User: The target is a pyridoxamine 5'-phosphate oxidase N-terminal domain-containing protein from Micrococcales, and the binder is an antibody Fv. What site does it cover?

Target sequence: MTAQPEIPAEYADLLEIPVASLSTVGPSGYPQVSAVWFLAEDGRIKTSIHESRQKFKNAVRTGKATWLFVDPANPYRTLEIRGDVSVEEDFPALDFMRRQFAKYGTSPEEFQGEKDEGRKVLVVTPVRVRTWG

Starting Fv: VH: QVQLQESGPGLVKPSETLSLTCTVSGGSMYIKTALWTWIRQSPGKGLEWIGHIDLKGITDYNPSLKSRLTISIDTSKTQFSLKLSSVTAADTAIYYCVRALWPISVIIWGQGTMVTVSS VL: DIQMTQSPSSLSASVGDRVTITCQASQDVDDDLNWYQQKPGKAPKLLIYDAAILQTGVPSRFSGSGSGTDFTFTISSLQPEDIATYFCQHDYATPWAFGGGTKVEIK

Structure prediction before any mutation:
């Protein structure tokens, strides 16, 4: 097994920001990037997401994704995590969704969106970590 | 369960200021990335996004209304508000307050309140 | 600003019929397209978000499809309780925009 790179301790606070950019590659080969809720756990970056979303399909198909975290107070301070994708189940218990949503001050019970077997956890395990600032 | 309720005068005279308050109950306003939003519905224009405000007071307004529009938030009262100045009959509508969670598409609607602009 | 063109503006169908409503966005909105149902005197109720995801508690006879600029909403077997006005809405960018609505009636 290859050891994953460590996220530098001085950048761990960027894993607490509310929204980060997730980049995936679509079927046409163009990168797609969007703002996403997330939770960092166990050295991995995770997000609760419905399997019908294009970013989920892109990430699963390619097995690769990149996260970019930009300090809201300092745009020159950034953390990039390039990694391998895996998928975890979360329905029906929604244990991960509950942990992620707690970061935002809410819960699955308050979420009006779909909570069915299509509710997955997209997991990115770091392969490369890059910092600025 | 989070609930939103609009309140304010149902009748406003032309050229005056329309003022509405949305009271948030059954949950916290301190939800990160929440956008506290106003939408209206009129026979002439249908459903129209008015604008929103976040917990830090950062606003985004529909360009068509921006010159007459102020949205404010008071987290200590669990409320956010709408003021629309210099109203005309075209501003007659049902006004909804709405909670959106950027960047998630699912939103919560208030009950709606009818505002009529008439002499 | 992005405009939504919804059609038809009204339709009549019999109970059990398949009903189809379309929306066209003036520019690409990815899958950031939602469908609402509104009954008289009520706030809009979200049925479908992100083009195809059913809101909790919404019957499976409702469905949505499409991406980019062209979107379709379908009721597979119209029921009496489905009499309402239906709206599409994008939240790809601000200002959000809504379609003009489709009033659905029973023959």
């Amino acid at each position: 097994m290859t050891a994953q790179p460590e996220i530098p301790a001085e950048y761990a606070d960027l894993l607490e920001i509310p929204v980060a950019s997730l980049s995936t590659v679509g079927p046409s080969g163009y990168p797609q990037v969007s703002a996403v809720w997330f939770l960092a756990e166990d050295g991995r970056i995770k997000t609760s997401i419905h399997e019908s979303r294009q970013k989920f399909k892109n990430a699963v198909r390619t097995g690769k994704a990149t996260w970019l975290f930009v300090d809201p107070a300092n745009p020159y301070r950034t953390l990039e995590i390039r990694g391998d994708v895996s998928v975890e189940e979360d329905f029906p218990a929604l244990d991960f969704m509950r942990r992620q949503f707690a970061k935002y001050g809410t819960s699955p019970e308050e979420f009006q969106g779909e909570k069915d077997e299509g509710r997955k956890v997209l997991v990115v395990t770091p392969v490369r970590v890059r910092t600025w600032g | 369960q989070v609930q939103l309720q609009e309140s304010g005068p149902g009748l406003v005279k032309p050229s005056e200021t329309l003022s509405l308050t949305c009271t948030v109950s059954g949950g916290s306003m301190y939800i990160k990335t929440a956008l506290w939003t106003w939408i209206r519905q009129s026979p002439g224009k249908g459903l129209e996004w008015i604008g929103h405000i976040d917990l830090k007071g950062i606003t985004d307004y529909n360009p068509s209304l921006k010159s007459r529009l102020t949205i404010s938030i008071d987290t200590s009262k669990t409320q956010f508000s709408l003021k629309l100045s210099s109203v005309t009959a075209a501003d007659t509508a049902i006004y909804y307050c709405v909670r959106a969670l950027w960047p998630i598409s699912v939103i919560i609607w208030g009950q709606g309140t009818m505002v009529t602009v008439s002499s | 600003d992005i405009q939504m063109t919804q059609s038809p503006s009204s339709l009549s169908a019999s109970v059990g019929d398949r009903v189809t409503i379309t929306c066209q966005a003036s520019q690409d909105v990815d899958d950031d397209l939602n469908w609402y149902q509104q009954k008289p005197g009520k706030a809009p109720k979200l049925l479908i978000y992100d083009a195809a995801i059913l809101q909790t508690g919404v019957p499976s006879r409702f469905s949505g499809s499409g991406s980019g600029t062209d979107f379709t909403f379908t009721i597979s077997s119209l029921q009496p309780e489905d009499i309402a006005t239906y709206f599409c809405q994008h939240d790809y960018a601000t200002p959000w925009a809504f379609g003009g609505g489709t009033k659905v009636e029973i023959k």

Advisor: The site includes a largely nonpolar patch around Val19, Ala35, Trp37 and Tyr104, a polar stretch from His50 to Gln54, and a loop from Phe111 to Lys115. The structures are predicted, and every binding verdict is computed from their interfaces, not measured.

Antibody residues carry H: for the heavy chain or L: for the light, while target residues have no prefix. Numbering runs sequentially along each chain and follows no antibody scheme.

User: What happens with aspartate in place of H:Leu101?

Advisor: This CDR-H3 leucine rests against Trp37. Predicted binding is far weaker, so the starting design remains the current lead. The mutant cannot be placed on the target with confidence, leaving its contacts unknown. A charged group is probably a poor substitute for a hydrocarbon beside that aromatic ring.

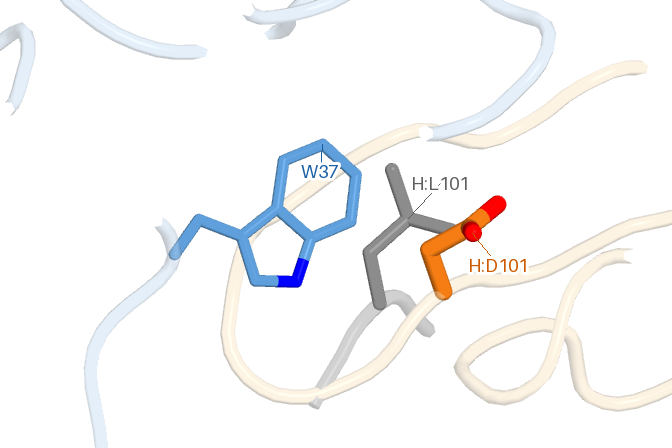
Aspartate in place of H:Leu101 beside Trp37, with the old side chain gray, the new one orange and the target blue. Throughout, dashed lines are the polar contacts of just the one model drawn; the text goes by what most predictions agree on, which may be fewer bonds.

User: And aspartate in place of L:Ile53?

Advisor: The isoleucine, in CDR-L2, lies against His50 and Arg53. The mutation is predicted to diminish binding greatly. Aspartate still touches His50 and hydrogen-bonds to Ser52, but forms no salt bridge with Arg53. Elsewhere, H:Arg99 pairs with Glu110, while H:Lys32 lets go of Lys103 and Tyr104. The new polar contacts apparently fail to repay those losses.

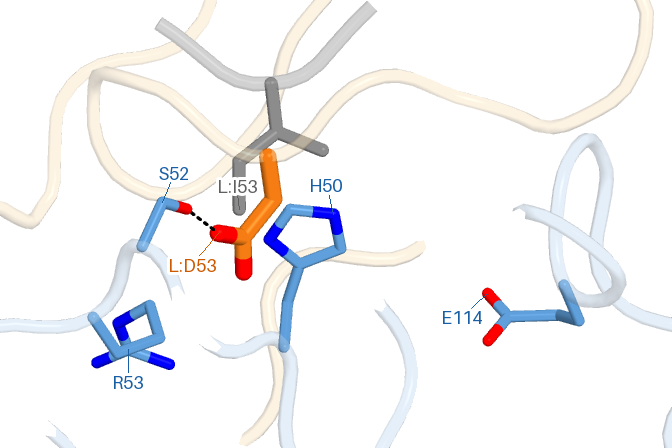
Aspartate in place of L:Ile53, with His50, Ser52, Arg53 and Glu114.

User: What about phenylalanine in place of L:Tyr49 with proline in place of L:Asp50?

Advisor: The framework tyrosine touches Gly113 and hydrogen-bonds to the Glu114 backbone, and the CDR-L2 aspartate forms a salt bridge with Arg53. The pair is strongly disfavored by the calculation. No reliable binding arrangement emerges. Losing the hydroxyl, losing the charge or constraining the backbone with proline could each be responsible.

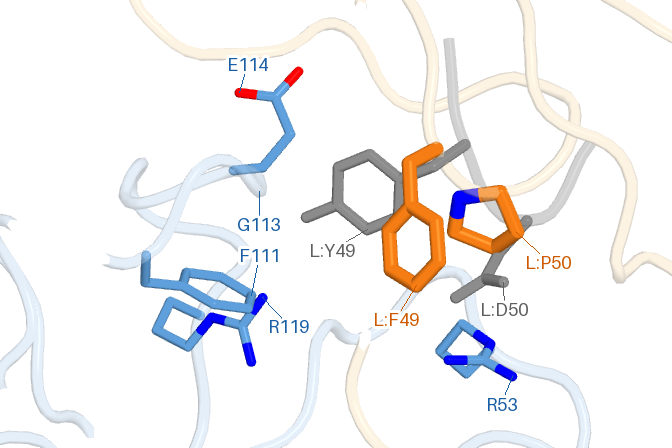
Phenylalanine in place of L:Tyr49 and proline in place of L:Asp50, near Arg53, Gly113 and Glu114.

User: How does leucine in place of H:Lys32 fare?

Advisor: This CDR-H1 lysine contacts Pro18 and Tyr104 and hydrogen-bonds to the Lys103 backbone. Predicted binding is about the same, and the mutation is not kept. Leucine loses the Lys103 bond but preserves the packing and a main-chain hydrogen bond with Tyr104, suggesting that the charged tip is dispensable.

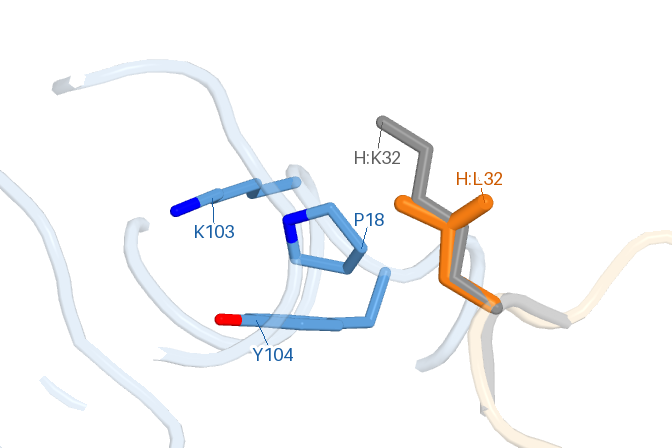
Leucine in place of H:Lys32, with Pro18, Lys103 and Tyr104.

User: Suppose we have phenylalanine in place of H:Trp102 and leucine in place of L:Tyr49?

Advisor: The CDR-H3 tryptophan covers Val19 and Ala35, its backbone bonding to Trp37, while the tyrosine meets Gly113 and Glu114. This mutant is predicted to bind more tightly and becomes the current lead.

H:Phe102 keeps the tryptophan's contacts, and L:Leu49 now lies against Phe111. L:Asp31 gains contact with Arg53 and the Gln54 backbone, although L:Ile53 leaves Arg53 and L:Gln55 loosens from Gln112. A smaller ring seems sufficient, and leucine plausibly suits nonpolar Phe111, but neither mutation can be credited alone.

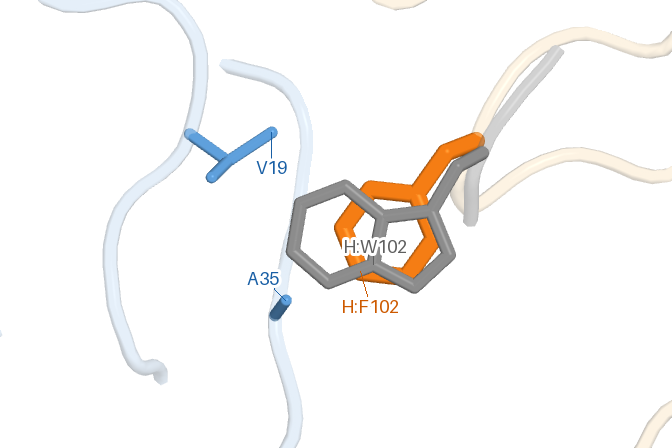
Phenylalanine in place of H:Trp102, with Val19 and Ala35.

User: What does leucine in place of L:Gln55 do?

Advisor: In the current lead, this CDR-L2 glutamine only grazes Phe111, Gln112 and Gly113. The mutation is predicted to boost binding and is carried forward. Leucine settles against Gln112 and Gly113, L:Thr56 gains a main-chain hydrogen bond with Gln112, and H:Thr33 adds packing against Trp37. A shorter side chain may let the two loops fit together better.

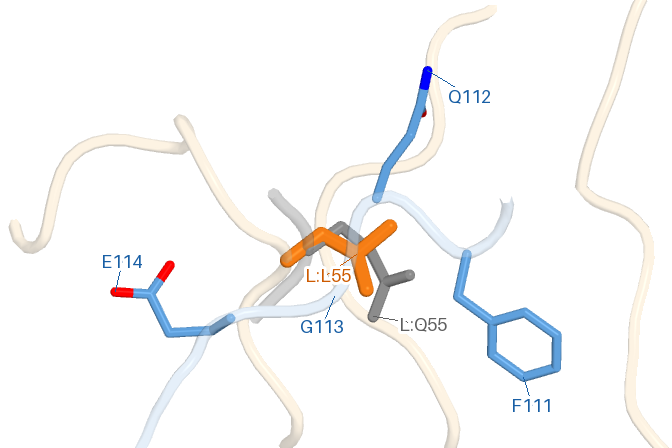
Leucine in place of L:Gln55, beside the loop from Phe111 to Glu114.

User: And arginine in place of H:Ile58?

Advisor: This CDR-H2 isoleucine has no lasting contact with the target. Predicted binding is essentially unchanged, so the current lead stands. Arginine finds no partner either, as might be expected away from the interface, though L:Thr56 loses a hydrogen bond to Gly113.

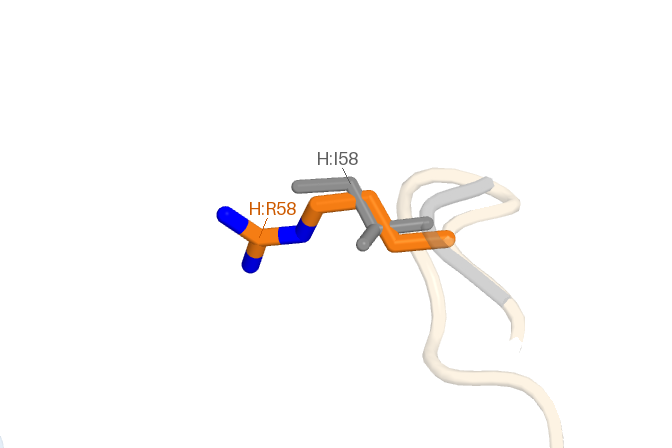
Arginine in place of H:Ile58, with no target residue close enough to draw.

User: What if leucine in place of H:Lys32 comes with threonine in place of H:Pro103?

Advisor: The lysine engages Lys103 and Tyr104, and the CDR-H3 proline sits against Ala35 and Trp37. This mutant is predicted to bind more weakly. Leucine again holds Tyr104 without the Lys103 bond, threonine touches only Ala35, and a salt bridge between H:Arg99 and Glu110 disappears. Since the leucine alone is neutral in the starting design, losing the proline ring against Trp37 is the likelier cause.

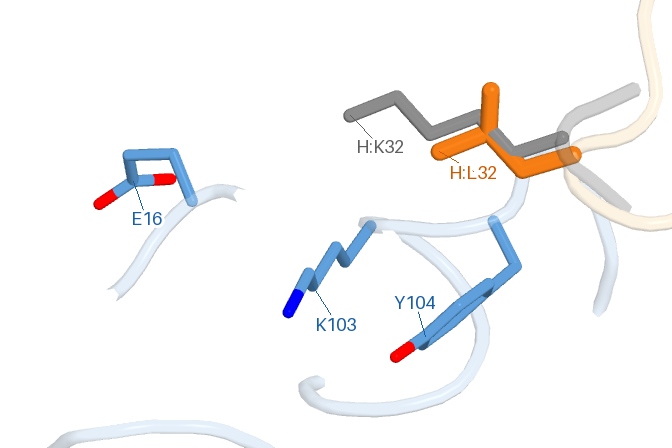
Leucine in place of H:Lys32, with Glu16, Lys103 and Tyr104.

User: How about leucine in place of H:Thr33 plus aspartate in place of L:Thr56?

Advisor: H:Thr33, in CDR-H1, hydrogen-bonds to Trp37 and nestles against it and Tyr104. L:Thr56, in CDR-L2, bonds to the backbone from Gln112 to Glu114. The combination is computed to be highly unfavorable. Leucine adds contact with Pro18 but loses the Trp37 bond. Aspartate pairs with Lys115 but gives up the Gly113 and Glu114 bonds. Either threonine hydroxyl may matter more than what replaces it.

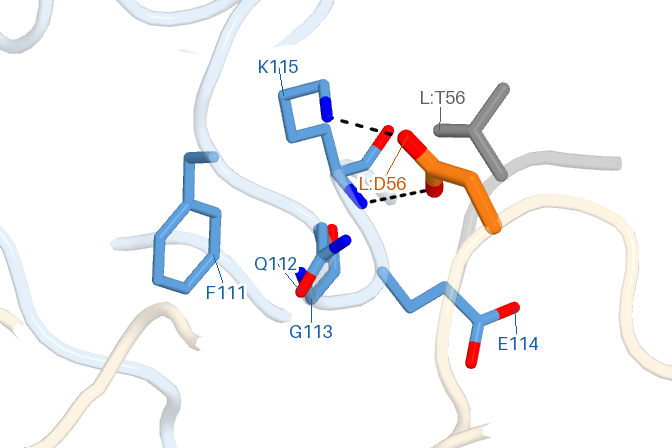
Aspartate in place of L:Thr56, beside the loop from Phe111 to Lys115.

User: What about isoleucine in place of H:Thr33, by itself?

Advisor: The threonine offers a hydrogen bond to Trp37 as well as packing against Trp37 and Tyr104. Predicted binding is much weaker. Isoleucine, similarly branched, touches both rings but cannot make the bond, and L:Thr56 loses bonds to Gln112 and Gly113. This points to the hydroxyl, although extra bulk could contribute.

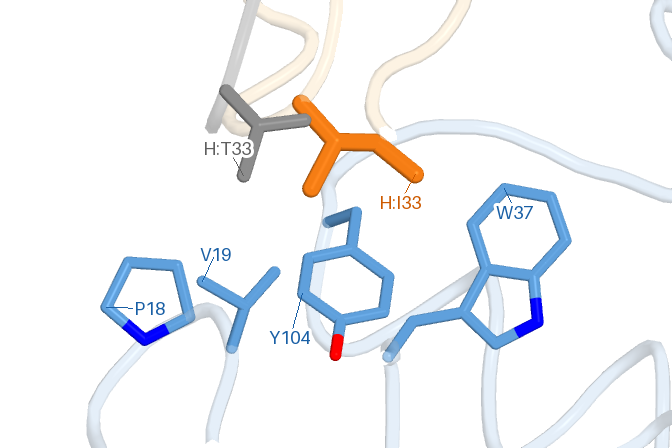
Isoleucine in place of H:Thr33, with Pro18, Val19, Trp37 and Tyr104.

User: And phenylalanine in place of H:Trp36 together with arginine in place of H:Ile58?

Advisor: Neither original residue, in CDR-H1 and CDR-H2 respectively, touches the target consistently. The pair is favored by the calculation, and both mutations join the current lead.

The new side chains also make no steady target contact. Elsewhere, H:Ile31 meets Thr106, H:Leu101 reaches Phe111 and L:Ile53 touches Glu114, while the H:Arg99 salt bridge and the main-chain bond between L:Thr56 and Gln112 are lost. Arginine alone is neutral, which implicates the phenylalanine, perhaps in concert with it. It may reposition the binding loops indirectly, but the contacts do not show how.

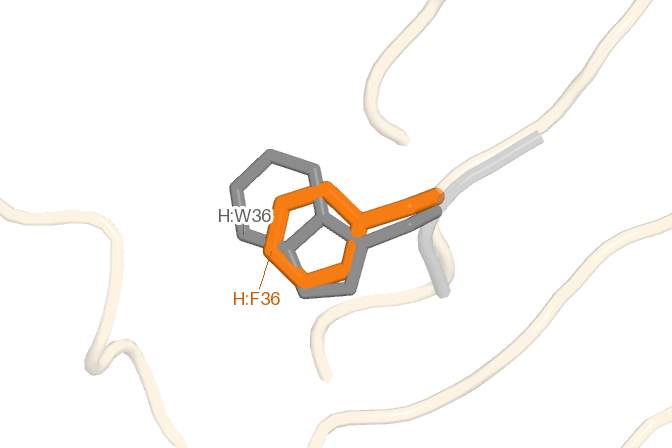
Phenylalanine in place of H:Trp36, with no target residue near enough to show.

User: What comes of glutamate in place of L:Asp31 and arginine in place of L:Thr56?

Advisor: The CDR-L1 aspartate forms a salt bridge with Arg53 and bonds to the Gln54 backbone, while the threonine bonds along Gln112 to Glu114. Together the mutations are predicted to diminish binding. Glutamate keeps Gln54, but both it and L:Asp32 lose Arg53. Arginine reaches Asp116 while dropping the Glu114 bond. Conserving charge may not be enough when side-chain length changes, though either mutation could carry the cost.

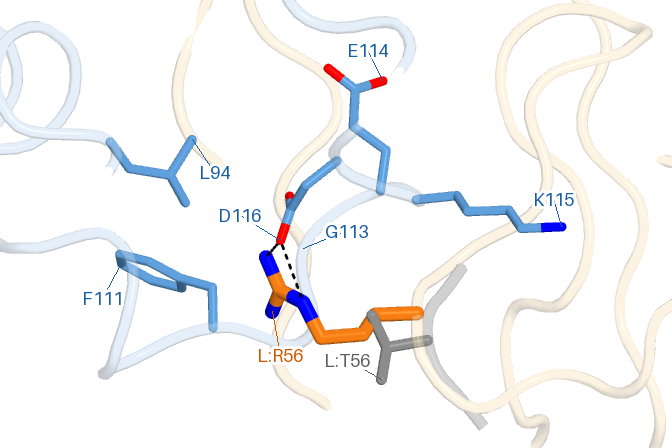
Arginine in place of L:Thr56, near Gly113, Glu114, Lys115 and Asp116.

User: How does aspartate in place of H:Leu101 behave in the current lead?

Advisor: Here the leucine touches both Trp37 and Phe111. Predicted binding is weaker. Aspartate holds neither ring, and although H:Ile104 picks up Phe101 and Phe111 on the target, H:Phe102 leaves Val19. As in the starting design, these aromatic surroundings seem ill suited to a charge.

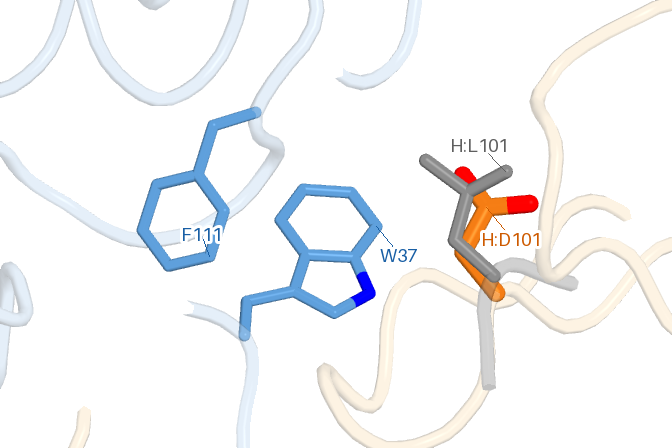
Aspartate in place of H:Leu101, with Trp37 and Phe111.

User: What about phenylalanine in place of H:Leu101, with alanine in place of L:Asp30?

Advisor: The leucine spans Trp37 and Phe111, whereas the CDR-L1 aspartate merely brushes Gln32. This mutant is predicted to bind far more weakly. Phenylalanine retains both aromatic partners and alanine has no stable contact, but H:Pro103 comes away from Ala35, Val36 and Trp37. The larger ring may displace CDR-H3, though an effect of the alanine cannot be excluded.

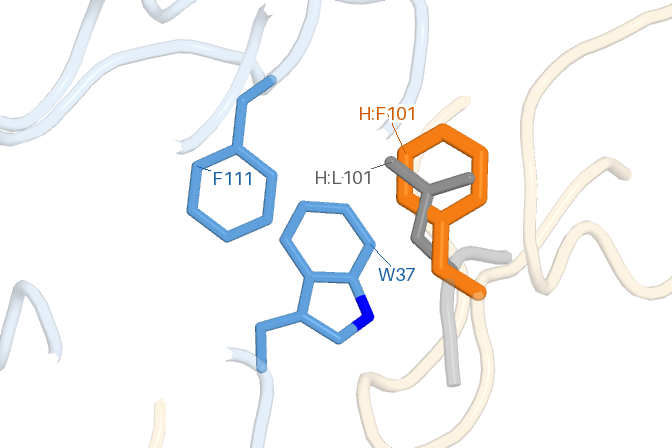
Phenylalanine in place of H:Leu101, with Trp37 and Phe111.

User: And alanine in place of H:Thr33 alongside glutamine in place of L:Leu55?

Advisor: The threonine bonds to Trp37 and touches Tyr104, and the leucine rests on Gln112. The calculation strongly disfavors this pair. Alanine still touches Trp37 but loses the hydrogen bond and Tyr104, while glutamine only skims Phe111 and Gln112. Both probably contribute, since one removes the hydroxyl and the other reverses a favorable mutation.

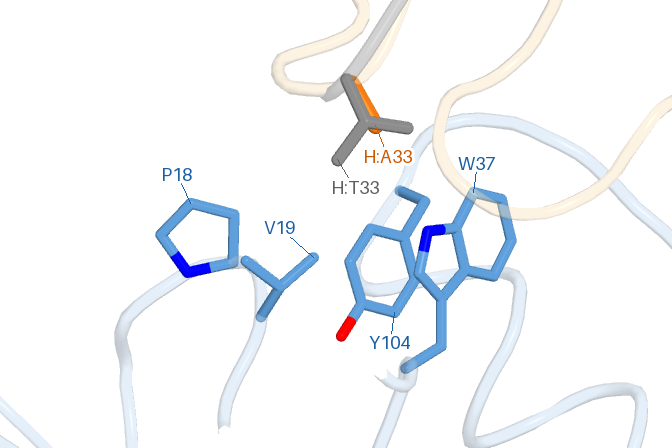
Alanine in place of H:Thr33, with Pro18, Val19, Trp37 and Tyr104.

User: What happens with serine in place of L:Leu55?

Advisor: The leucine's partner is Gln112. Predicted binding stays about level, and the current lead keeps leucine. Serine hydrogen-bonds to the Gln112 backbone, and H:Ile107 and L:Leu46 also engage that residue, while contacts elsewhere with Phe111, Glu114 and Lys115 are lost. A small polar residue can apparently do as well by a different route.

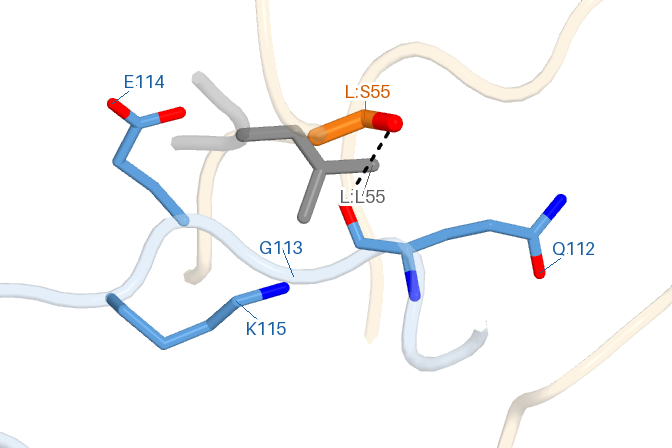
Serine in place of L:Leu55, beside the loop from Gln112 to Lys115.

User: How about tyrosine in place of H:Leu101 and threonine in place of L:Ile53?

Advisor: The leucine contacts Trp37 and Phe111, and the isoleucine contacts His50 and Glu114. The pair is computed to be very unfavorable. Tyrosine keeps Trp37 and bonds to Glu110 but loses Phe111, threonine retains only His50, and the antibody shifts on the target. Crowding by the ring or reduced packing by threonine could explain this.

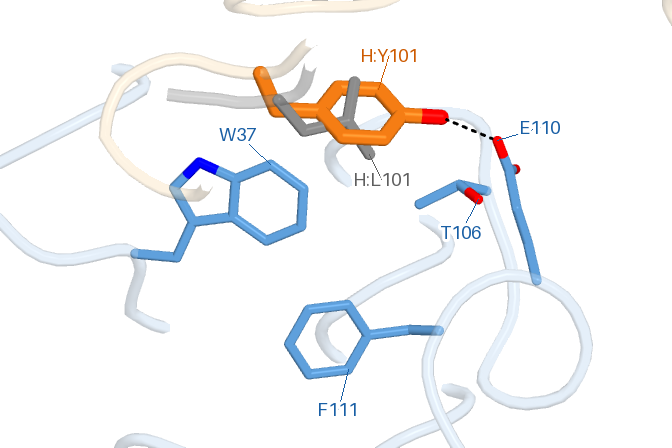
Tyrosine in place of H:Leu101, with Trp37, Thr106, Glu110 and Phe111.

User: Which design comes out best overall?

Advisor: It is the current lead, with phenylalanine in place of both H:Trp36 and H:Trp102, arginine in place of H:Ile58, and leucine in place of both L:Tyr49 and L:Gln55. Its predicted binding is far stronger than the starting design's, and its interface is modelled with confidence.

Final Fv: VH: QVQLQESGPGLVKPSETLSLTCTVSGGSMYIKTALFTWIRQSPGKGLEWIGHIDLKGRTDYNPSLKSRLTISIDTSKTQFSLKLSSVTAADTAIYYCVRALFPISVIIWGQGTMVTVSS VL: DIQMTQSPSSLSASVGDRVTITCQASQDVDDDLNWYQQKPGKAPKLLILDAAILLTGVPSRFSGSGSGTDFTFTISSLQPEDIATYFCQHDYATPWAFGGGTKVEIK

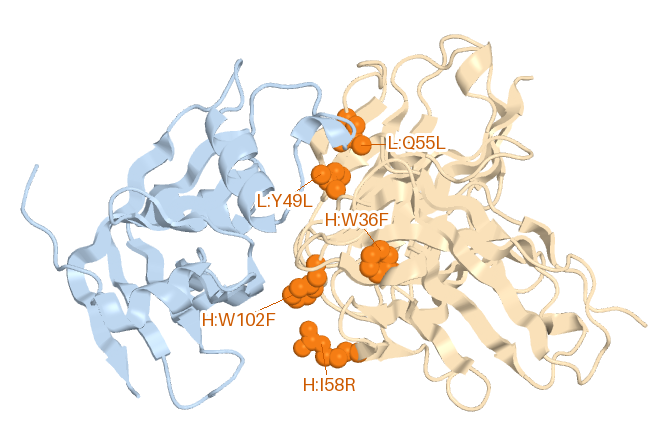
The whole final complex, with the target pale blue, the binder pale orange and side chains that differ from the start as orange spheres.

User: So what does this target want from a binder?

Advisor: Around Trp37, the predictions favor closely fitted packing with a well-placed hydroxyl: threonine at H:33, leucine at H:101 and probably proline at H:103, with phenylalanine at H:102 covering Val19 and Ala35. At Arg53, they favor keeping the salt bridges from aspartates at L:31, L:32 and L:50, with nonpolar L:Ile53 against His50.

Along the Phe111 to Lys115 loop, the favored design relies on backbone hydrogen bonds, notably from L:Thr56, with leucine or serine at L:55. Leucine at L:49 and phenylalanine at H:36 are favored too, each only as part of a pair, while H:32 and H:58 tolerate the replacements tried.

The predictions argue against aspartate at H:101 or L:53, against losing the H:Thr33 hydroxyl and, less certainly, against aromatic rings at H:101 or trading the backbone bonds of L:Thr56 for a new salt bridge.